The target is a eukaryotic 2-C-methyl-D-erythritol 2,4-cyclodiphosphate synthase.

Target sequence: MRDGDVGERGAEDYFPSGEFQESATSTKIPCEPAMRIGHGYDIHKMLPRDEPEGWGKCTPQPAVIGGVAFEDFPLGVVAHSDGDVVYHSTTDAILGALGLPDIGQLFPDNDPRWRGANSEQFFDEAVRLMGLRGYRIGNVDVTIIAEKPRLAGRKADMKENIVRICDTIPARVNLKARTHEKLDSVGECRALECHVCVLLEKA

Starting nanobody, numbered sequentially along the chain: QVQLVESGGGLVQAGGSLRLSCAASGFAVRNNNQYWYRQAPGKEREWVAAILVRWGRIEYADSVKGRFTISRDNAKNTVYLQMNSLKPEDTAVYYCYVSPREKYWGQGTQVTVSA

Structure prediction before any mutation:
């Protein structure tokens, strides 16, 4: 007898029936790879939060990094959405691993639906598309590069957010933060950036 | 109102067993991933076990594989952690957590394993 046995629901409960068909010509469709690798990168300008006008009519917004708001930080992020470099980079890494259009193509800056939007929506869509293609997270490796704000006390919350959205376990997610050694725009606190590598595996 | 309440902790000698329960109200556990975490004094919170509903998978941290079993009872809306062959290193406050439709932590239950 299996007390509390779970996992009875199949993948069909979460996937729509639609699919793309390859051409039925004489060329055979290759098998999907067992694994796929993707890389994502994002950088955003930072300005004082009280700046009345930002570049390109986007005003600075409170910094949100890895789904964590930094309410006391005096700089804001200039972006069409909430400007979460971690969520954007992870989204792009997943899309790249799938060979799909990038975040800018799927969520254009000029679409008013996304002004100030929670970047979790973009991330959720990439994970949904990953699942439709029959993949799940193998692992995710995140590197945040910023001089400020201080990230050390908030990294656990960021990792938990990524684990939640990626529909995975903590052992498959790593998150690192480092400075840019006071060099260039990031080192001068005029920007923050993020790199993400992702491995997808067949579900 | 959404709630997660852990119970079943206590003091046990090494080699013993405990069964932790996490009763949920206000939502159905079957619609969320269910996780157990633990936190020892002065250490960061550590993941222990998970039920991943979409993938139909159960996963364990390497430190507990073969000793701990996560399960659930949908009729009681409760998640369990059966802990066998307990070691002093398992001493911690144990928390249940659900996501992604809900994002809630329980209050925790203390497990103490004496030598």
């Amino acid at each position: 007898m299996r007390d509390g046995d779970v996992g009875e629901r199949g993948a069909e409960d979460y996937f729509p029936s639609g699919e793309f068909q390859e051409s039925a010509t004489s060329t055979k469709i290759p098998c999907e790879p067992a694994m796929r690798i993707g890389h994502g990168y994002d950088i955003h300008k930072m300005l004082p939060r009280d700046e009345p006008e930002g570049w390109g009519k986007c005003t600075p917004q409170p910094a949100v990094i890895g789904g964590v708001a930094f309410e006391d930080f005096p700089l804001g992020v200039v972006a069409h959405s909430d400007g979460d470099v971690v969520y954007h980079s992870t989204t792009d890494a997943i899309l790249g691993a799938l060979g799909l259009p990038d975040i800018g193509q799927l969520f254009p800056d000029n679409d008013p639906r996304w002004r100030g939007a929670n970047s979790e929506q973009f991330f959720d869509e990439a994970v949904r598309l990953m699942g439709l293609r029959g993949y799940r997270i193998g692992n995710v490796d995140v590197t945040i590069i910023a001089e400020k704000p201080r990230l050390a006390g908030r990294k656990a919350d960021m990792k938990e957010n990524i684990v939640r959205i990626c529909d995975t376990i903590p052992a498959r997610v790593n998150l690192k933060a480092r400075t840019h050694e006071k060099l260039d725009s990031v080192g001068e606190c005029r920007a923050l950036e993020c790199h993400v590598c992702v491995l997808l595996e067949k579900a | 109102q959404v709630q997660l309440v852990e119970s079943g902790g206590g003091l046990v000698q090494a080699g013993g067993s405990l069964r932790l329960s996490c009763a949920a109200s206000g939502f159905a556990v079957r619609n969320n991933n269910q996780y157990w975490y633990r936190q020892a004094p002065g250490k960061e919170r550590e993941w222990v076990a998970a039920i991943l509903v979409r993938w139909g998978r159960i996963e364990y941290a390497d430190s507990v594989k073969g000793r701990f079993t996560i399960s659930r009872d949908n009729a009681k809306n409760t998640v369990y952690l059966q802990m066998n062959s307990l070691k002093p290193e398992d001493t911690a406050v144990y928390y249940c957590y659900v996501s992604p439709r809900e994002k809630y932590w329980g209050q925790g239950t203390q497990v103490t394993v004496s030598a």

Every structure and every effect on binding described here comes from computation, not from experiment.

Is the Y35V+R54K variant predicted to bind more poorly than the starting design, our reference? Yes, far more poorly. In CDR1, Y35 rests against target V163 and hydrogen-bonds to the T168 backbone, which valine's side chain cannot do. In CDR2, R54 forms a salt bridge with target D167. The variant finds no reliable pose, so neither replacement can be singled out.

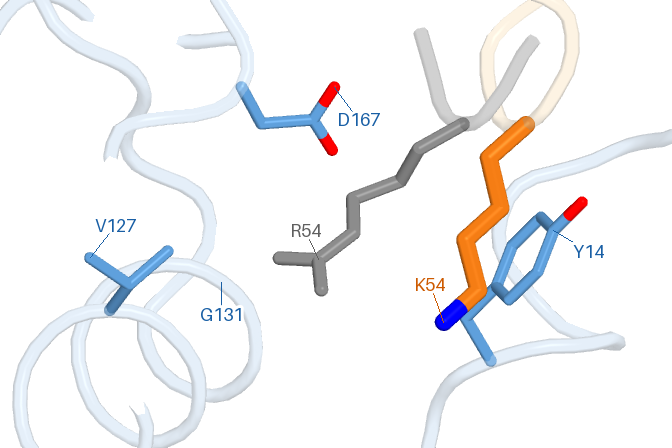
R54K overlaid on the earlier pose near target V127 and D167, with the old side chain gray, the new one orange and target residues blue. Dashes in these pictures mark polar contacts in a single prediction; a bond that most other predictions lack is treated as absent in the text.

In which direction does I58L+P100Y push predicted binding? Nowhere much, so the reference stays. Position 58 in CDR2 makes no lasting contact with either side chain. In CDR3, P100 only grazes target R164, and tyrosine finds no steady partner. New salt bridges elsewhere bring no net benefit.

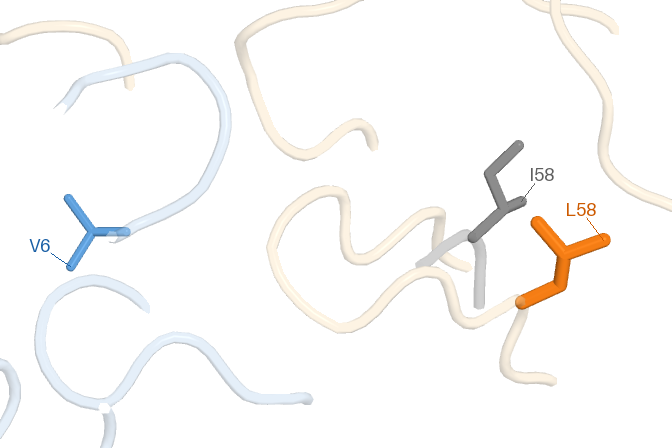
I58L with target V6.

If the N33S variant were made, would it lose its grip? No, its predicted grip is about the same, and it is set aside. Serine preserves this CDR1 position's hydrogen bond to D167 in a target loop. The pose moves, and the backbone of binder R54 also bonds to D167.

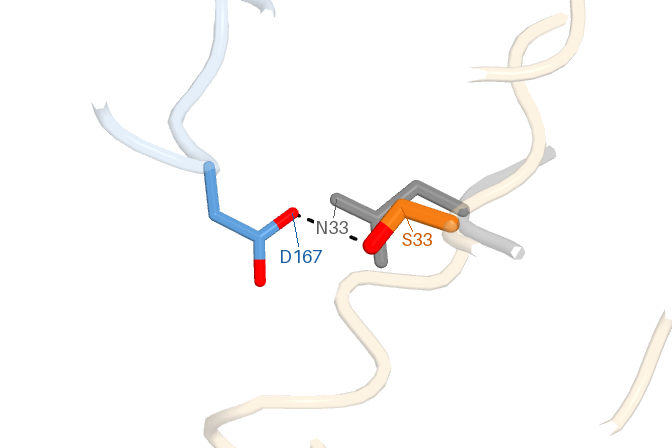
N33S with target D167.

Evaluate G56R: better binder, worse binder, or equivalent? Roughly equivalent in the model, leaving the reference unchanged. Neither glycine nor arginine at this CDR2 position holds on to the target, although the shifted pose pairs binder E59 with target R172.

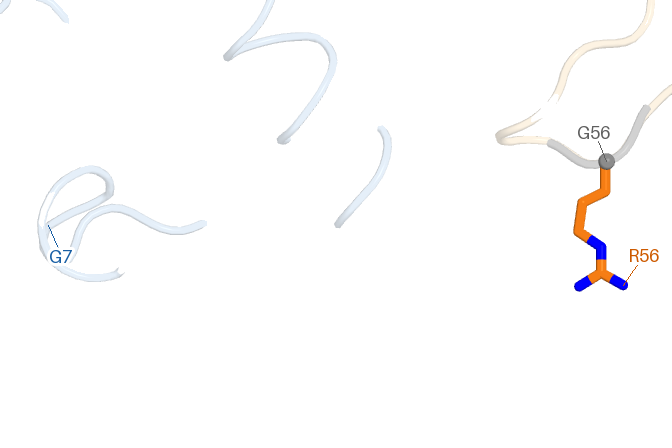
G56R with target G7.

Should I expect R30E+V53W to boost binding? No, expect a steep decline. Neither R30 in CDR1 nor V53 in CDR2 has a steady target contact, yet the variant cannot be placed with confidence. The contacts do not explain this, though charge reversal or added bulk might disturb the binder's loops.

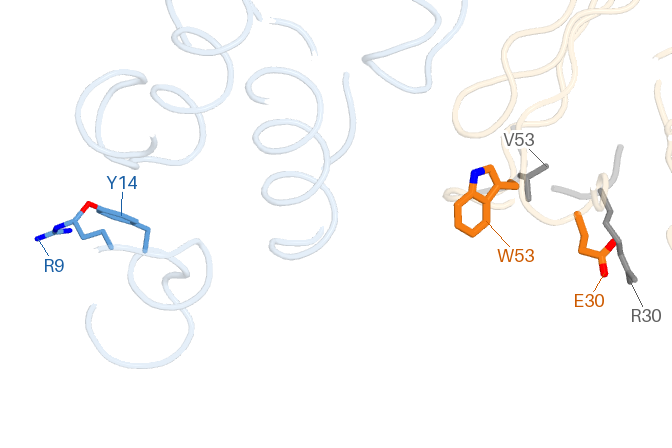
R30E+V53W with target R9 and Y14.

Is G56R+K103R predicted to be a poorer binder than the reference? No, a better one, and it becomes the reference. R56 still has no steady partner. In CDR3, R103 retains lysine's hydrogen bond to N161 and contact with R164 on a target helix, despite the latter's like charge. The pose adjusts, moving binder Y35 from target V163 to I169. Since G56R alone changes little, K103R probably matters, either itself or in combination.

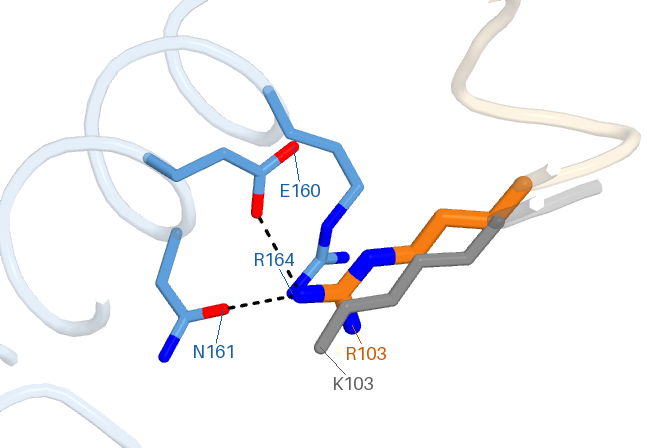
K103R with target E160, N161 and R164.

In which direction does I58L+P100M push predicted binding? Upward, and both replacements are carried forward. L58 still makes no lasting contact, while M100 trades proline's packing against target R164 for a backbone hydrogen bond to it. Binder R103 leaves that like-charged residue and bonds to the backbone of target D157. Removing proline may let CDR3 settle, but tyrosine brings no gain in the earlier pairing, and neither replacement is tested alone.

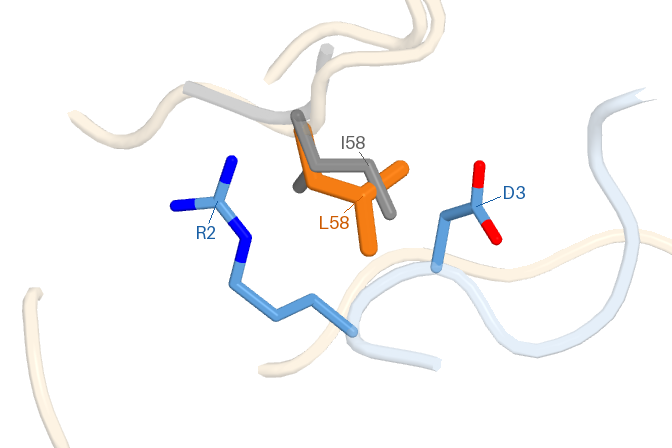
I58L near target R2 and D3, with the old binder overlaid on the new pose.

Would the R30K variant lose its grip? No, its modelled grip hardly changes, and R30 stays. The replacement conserves a positive charge at a CDR1 position that has no steady target partner before or after.

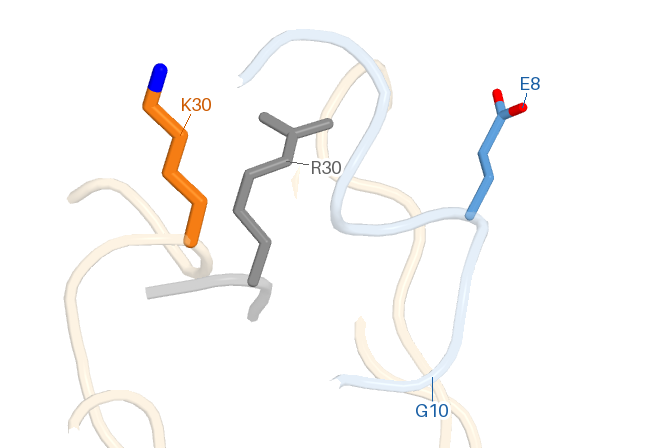
R30K with target E8 and G10.

Evaluate N33S on the current reference: better, worse, or equivalent? A better binder by prediction, so it is adopted. The hydrogen bond to target D167 persists, and binder L52 and the V53 backbone now engage that residue too. Binder R54 gives up its D167 salt bridge and lies against target V127. The smaller serine may let CDR2 close around D167, a benefit that seems to depend on the intervening replacements, since N33S is neutral in the starting design.

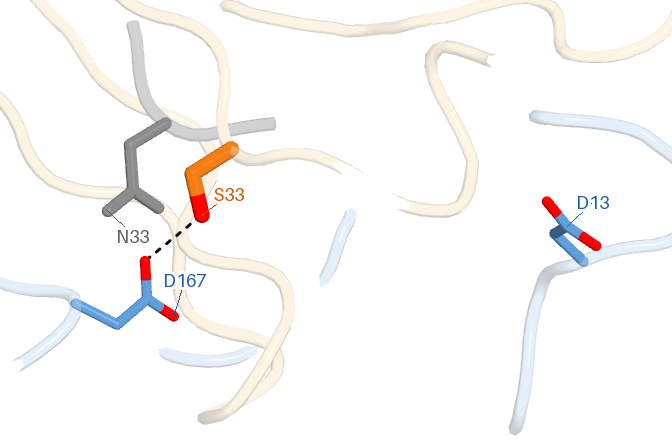
N33S with target D13 and D167.

Should I expect A50S+R103L to boost binding? No, expect a large drop. Position 50 in CDR2 only brushes target I169 as either alanine or serine. R103 forms a salt bridge with target D157 and hydrogen bonds to its backbone and to N161, whereas leucine merely skims E160. Losing those polar links is a plausible cause, though A50S may contribute.

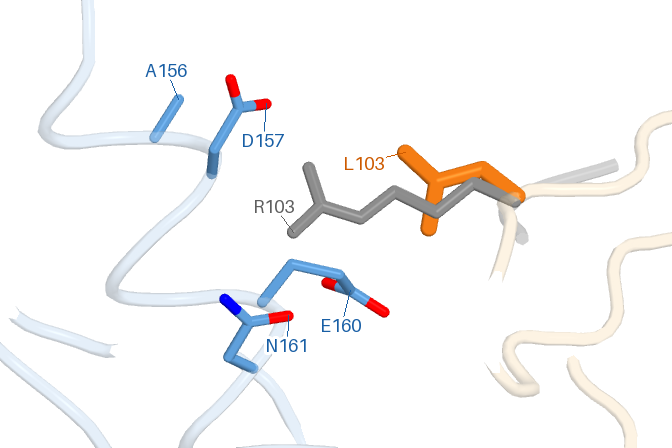
R103L with target D157, E160 and N161.

Is L52R+M100L predicted to bind more poorly than the reference? Yes, much more poorly, with no dependable pose. In CDR2, L52 nestles against target D167, T168 and I169, where a long, charged arginine may not fit. Leucine could in principle keep the backbone bond from M100 to target R164, which makes L52R the likelier cause, though this is unproven.

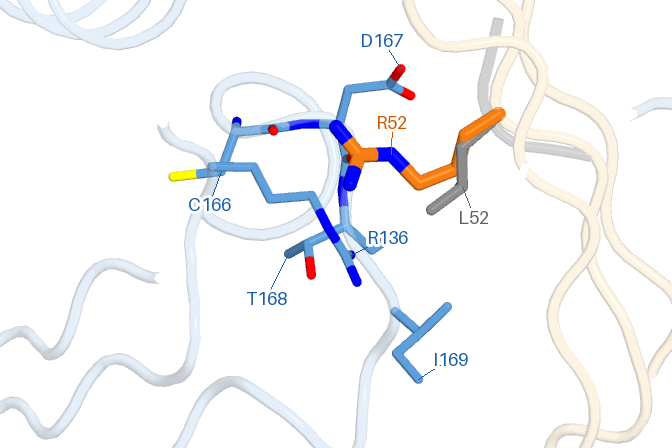
L52R overlaid on the earlier pose beside target D167, T168 and I169.

In which direction does R103E push predicted binding? Downward, so arginine stays. Glutamate forfeits the bonds to target D157 and N161 and puts a negative charge beside D157 and E160. Binder M100 also loses its bond to target R164. This acidic face of the helix appears to favor a positive hydrogen-bond donor.

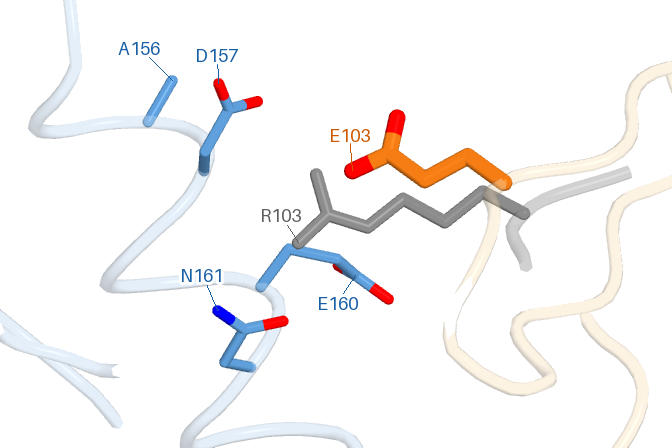
R103E with target D157, E160 and N161.

If Y35W+R54N were made, would it lose its grip? Yes, its predicted grip loosens greatly. W35 keeps the bond to the target's T168 backbone but lies against V163 and R164 instead of I169. N54 still engages target D167, but lacks arginine's contact with V127 and the salt bridge it makes with D124 in the reference. Binder L52 also slips off I169. Extra bulk at 35 or shorter reach at 54 could be responsible.

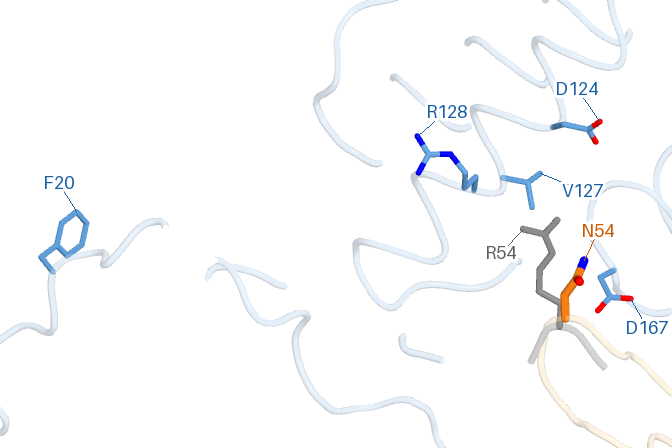
R54N with target D124, V127 and D167.

Evaluate S33A+L58M: better binder, worse binder, or equivalent? Far worse in the model. Alanine lacks the hydroxyl that bonds to target D167, while methionine, like leucine, has no steady contact at 58. Binder L52 and W55 lose their hold on target I169 and V127, respectively. The missing hydrogen bond is the natural suspect, although S33A is not tested alone.

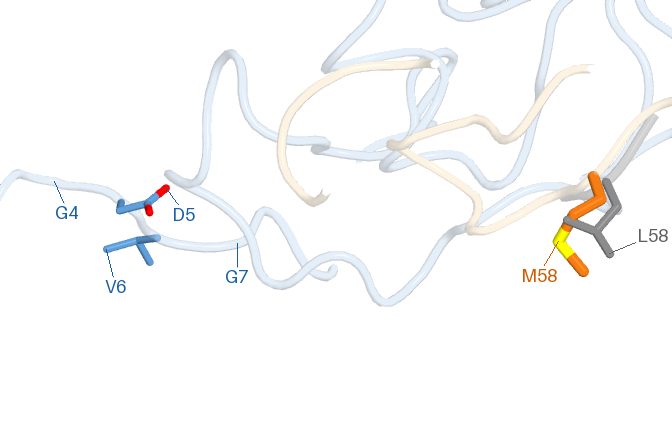
L58M with target G4, D5, V6 and G7.

Should I expect E59R to boost binding? No, expect a decline, leaving the reference as it is. In CDR2, E59 forms a salt bridge with R136 on a target strand. Arginine preserves the packing against target I169 but loses the bridge and sits near the positive R172, so this patch seems to prefer an acidic partner.

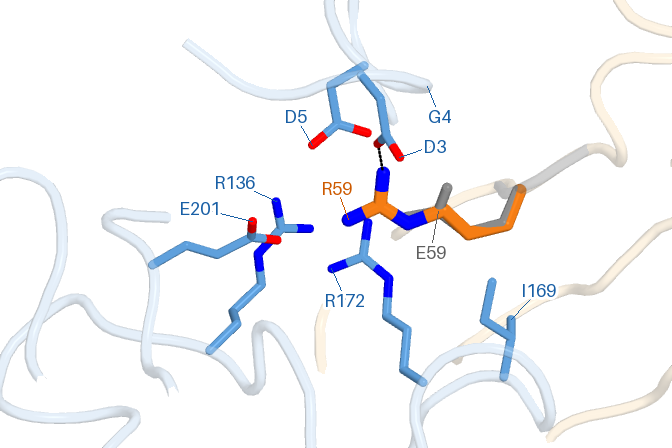
E59R near target R136, I169 and R172, with the old binder overlaid on the new pose.

Is R57V predicted to be a poorer binder than the reference? No, a better one, and it is kept. In CDR2, R57 presses against target R136, placing two positive charges together. The short, neutral valine makes only glancing contact, and binder E59 gains a salt bridge with target R172. Relief of repulsion is a likely explanation.

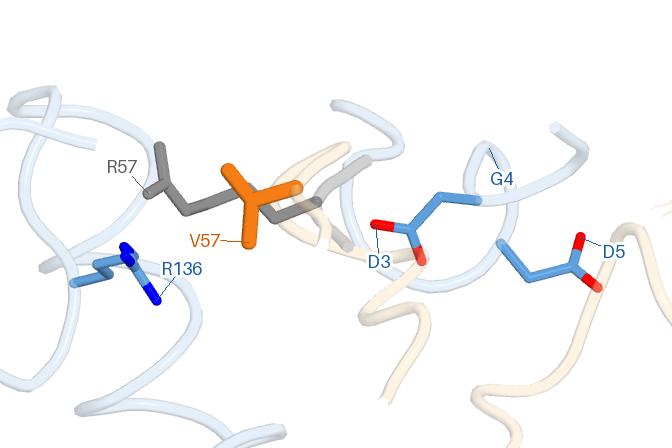
R57V with target R136, D3, G4 and D5.

The best design carries N33S+G56R+R57V+I58L+P100M+K103R. It has a confidently modelled interface and is predicted to bind far better than the starting nanobody.

Final sequence: QVQLVESGGGLVQAGGSLRLSCAASGFAVRNNSQYWYRQAPGKEREWVAAILVRWRVLEYADSVKGRFTISRDNAKNTVYLQMNSLKPEDTAVYYCYVSMRERYWGQGTQVTVSA

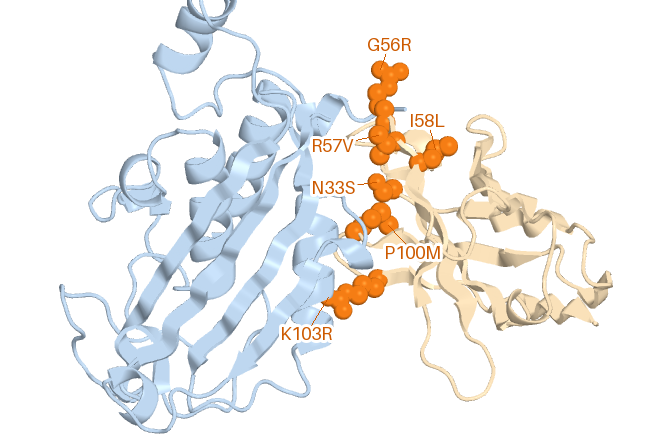
The final complex, with the target pale blue, the binder pale orange and side chains that differ from the start shown as orange spheres.

The predictions favor a binder that wraps around the target's D167–P170 stretch. D167 takes a hydrogen bond from a small polar side chain at binder position 33, preferably serine in the later designs, and another from the CDR2 backbone. Target I169 and P170 suit the aromatic and nonpolar surfaces of binder Y35, Y37, W47 and L52. Binder W55 covers target V127, M130 and G131, with the long R54 alongside, although W55, Y37 and W47 are never varied.

On either side, the predictions favor matching charges to the target. Its basic R136 and R172 want glutamate at binder position 59 and a small neutral residue such as valine at 57. The helix bearing D157, E160 and N161 suits arginine at 103, with binder Y97 bonding to E160 and the backbone of M100 to R164.

The changes to avoid are positive charge at 57 or 59 and negative charge at 103. Paired replacements also counsel caution about removing hydrogen-bonding groups at 33 or 103, resizing 35 or 54, and putting charge at 52. Even positions without steady contacts are not automatically free to change, as R30E+V53W shows.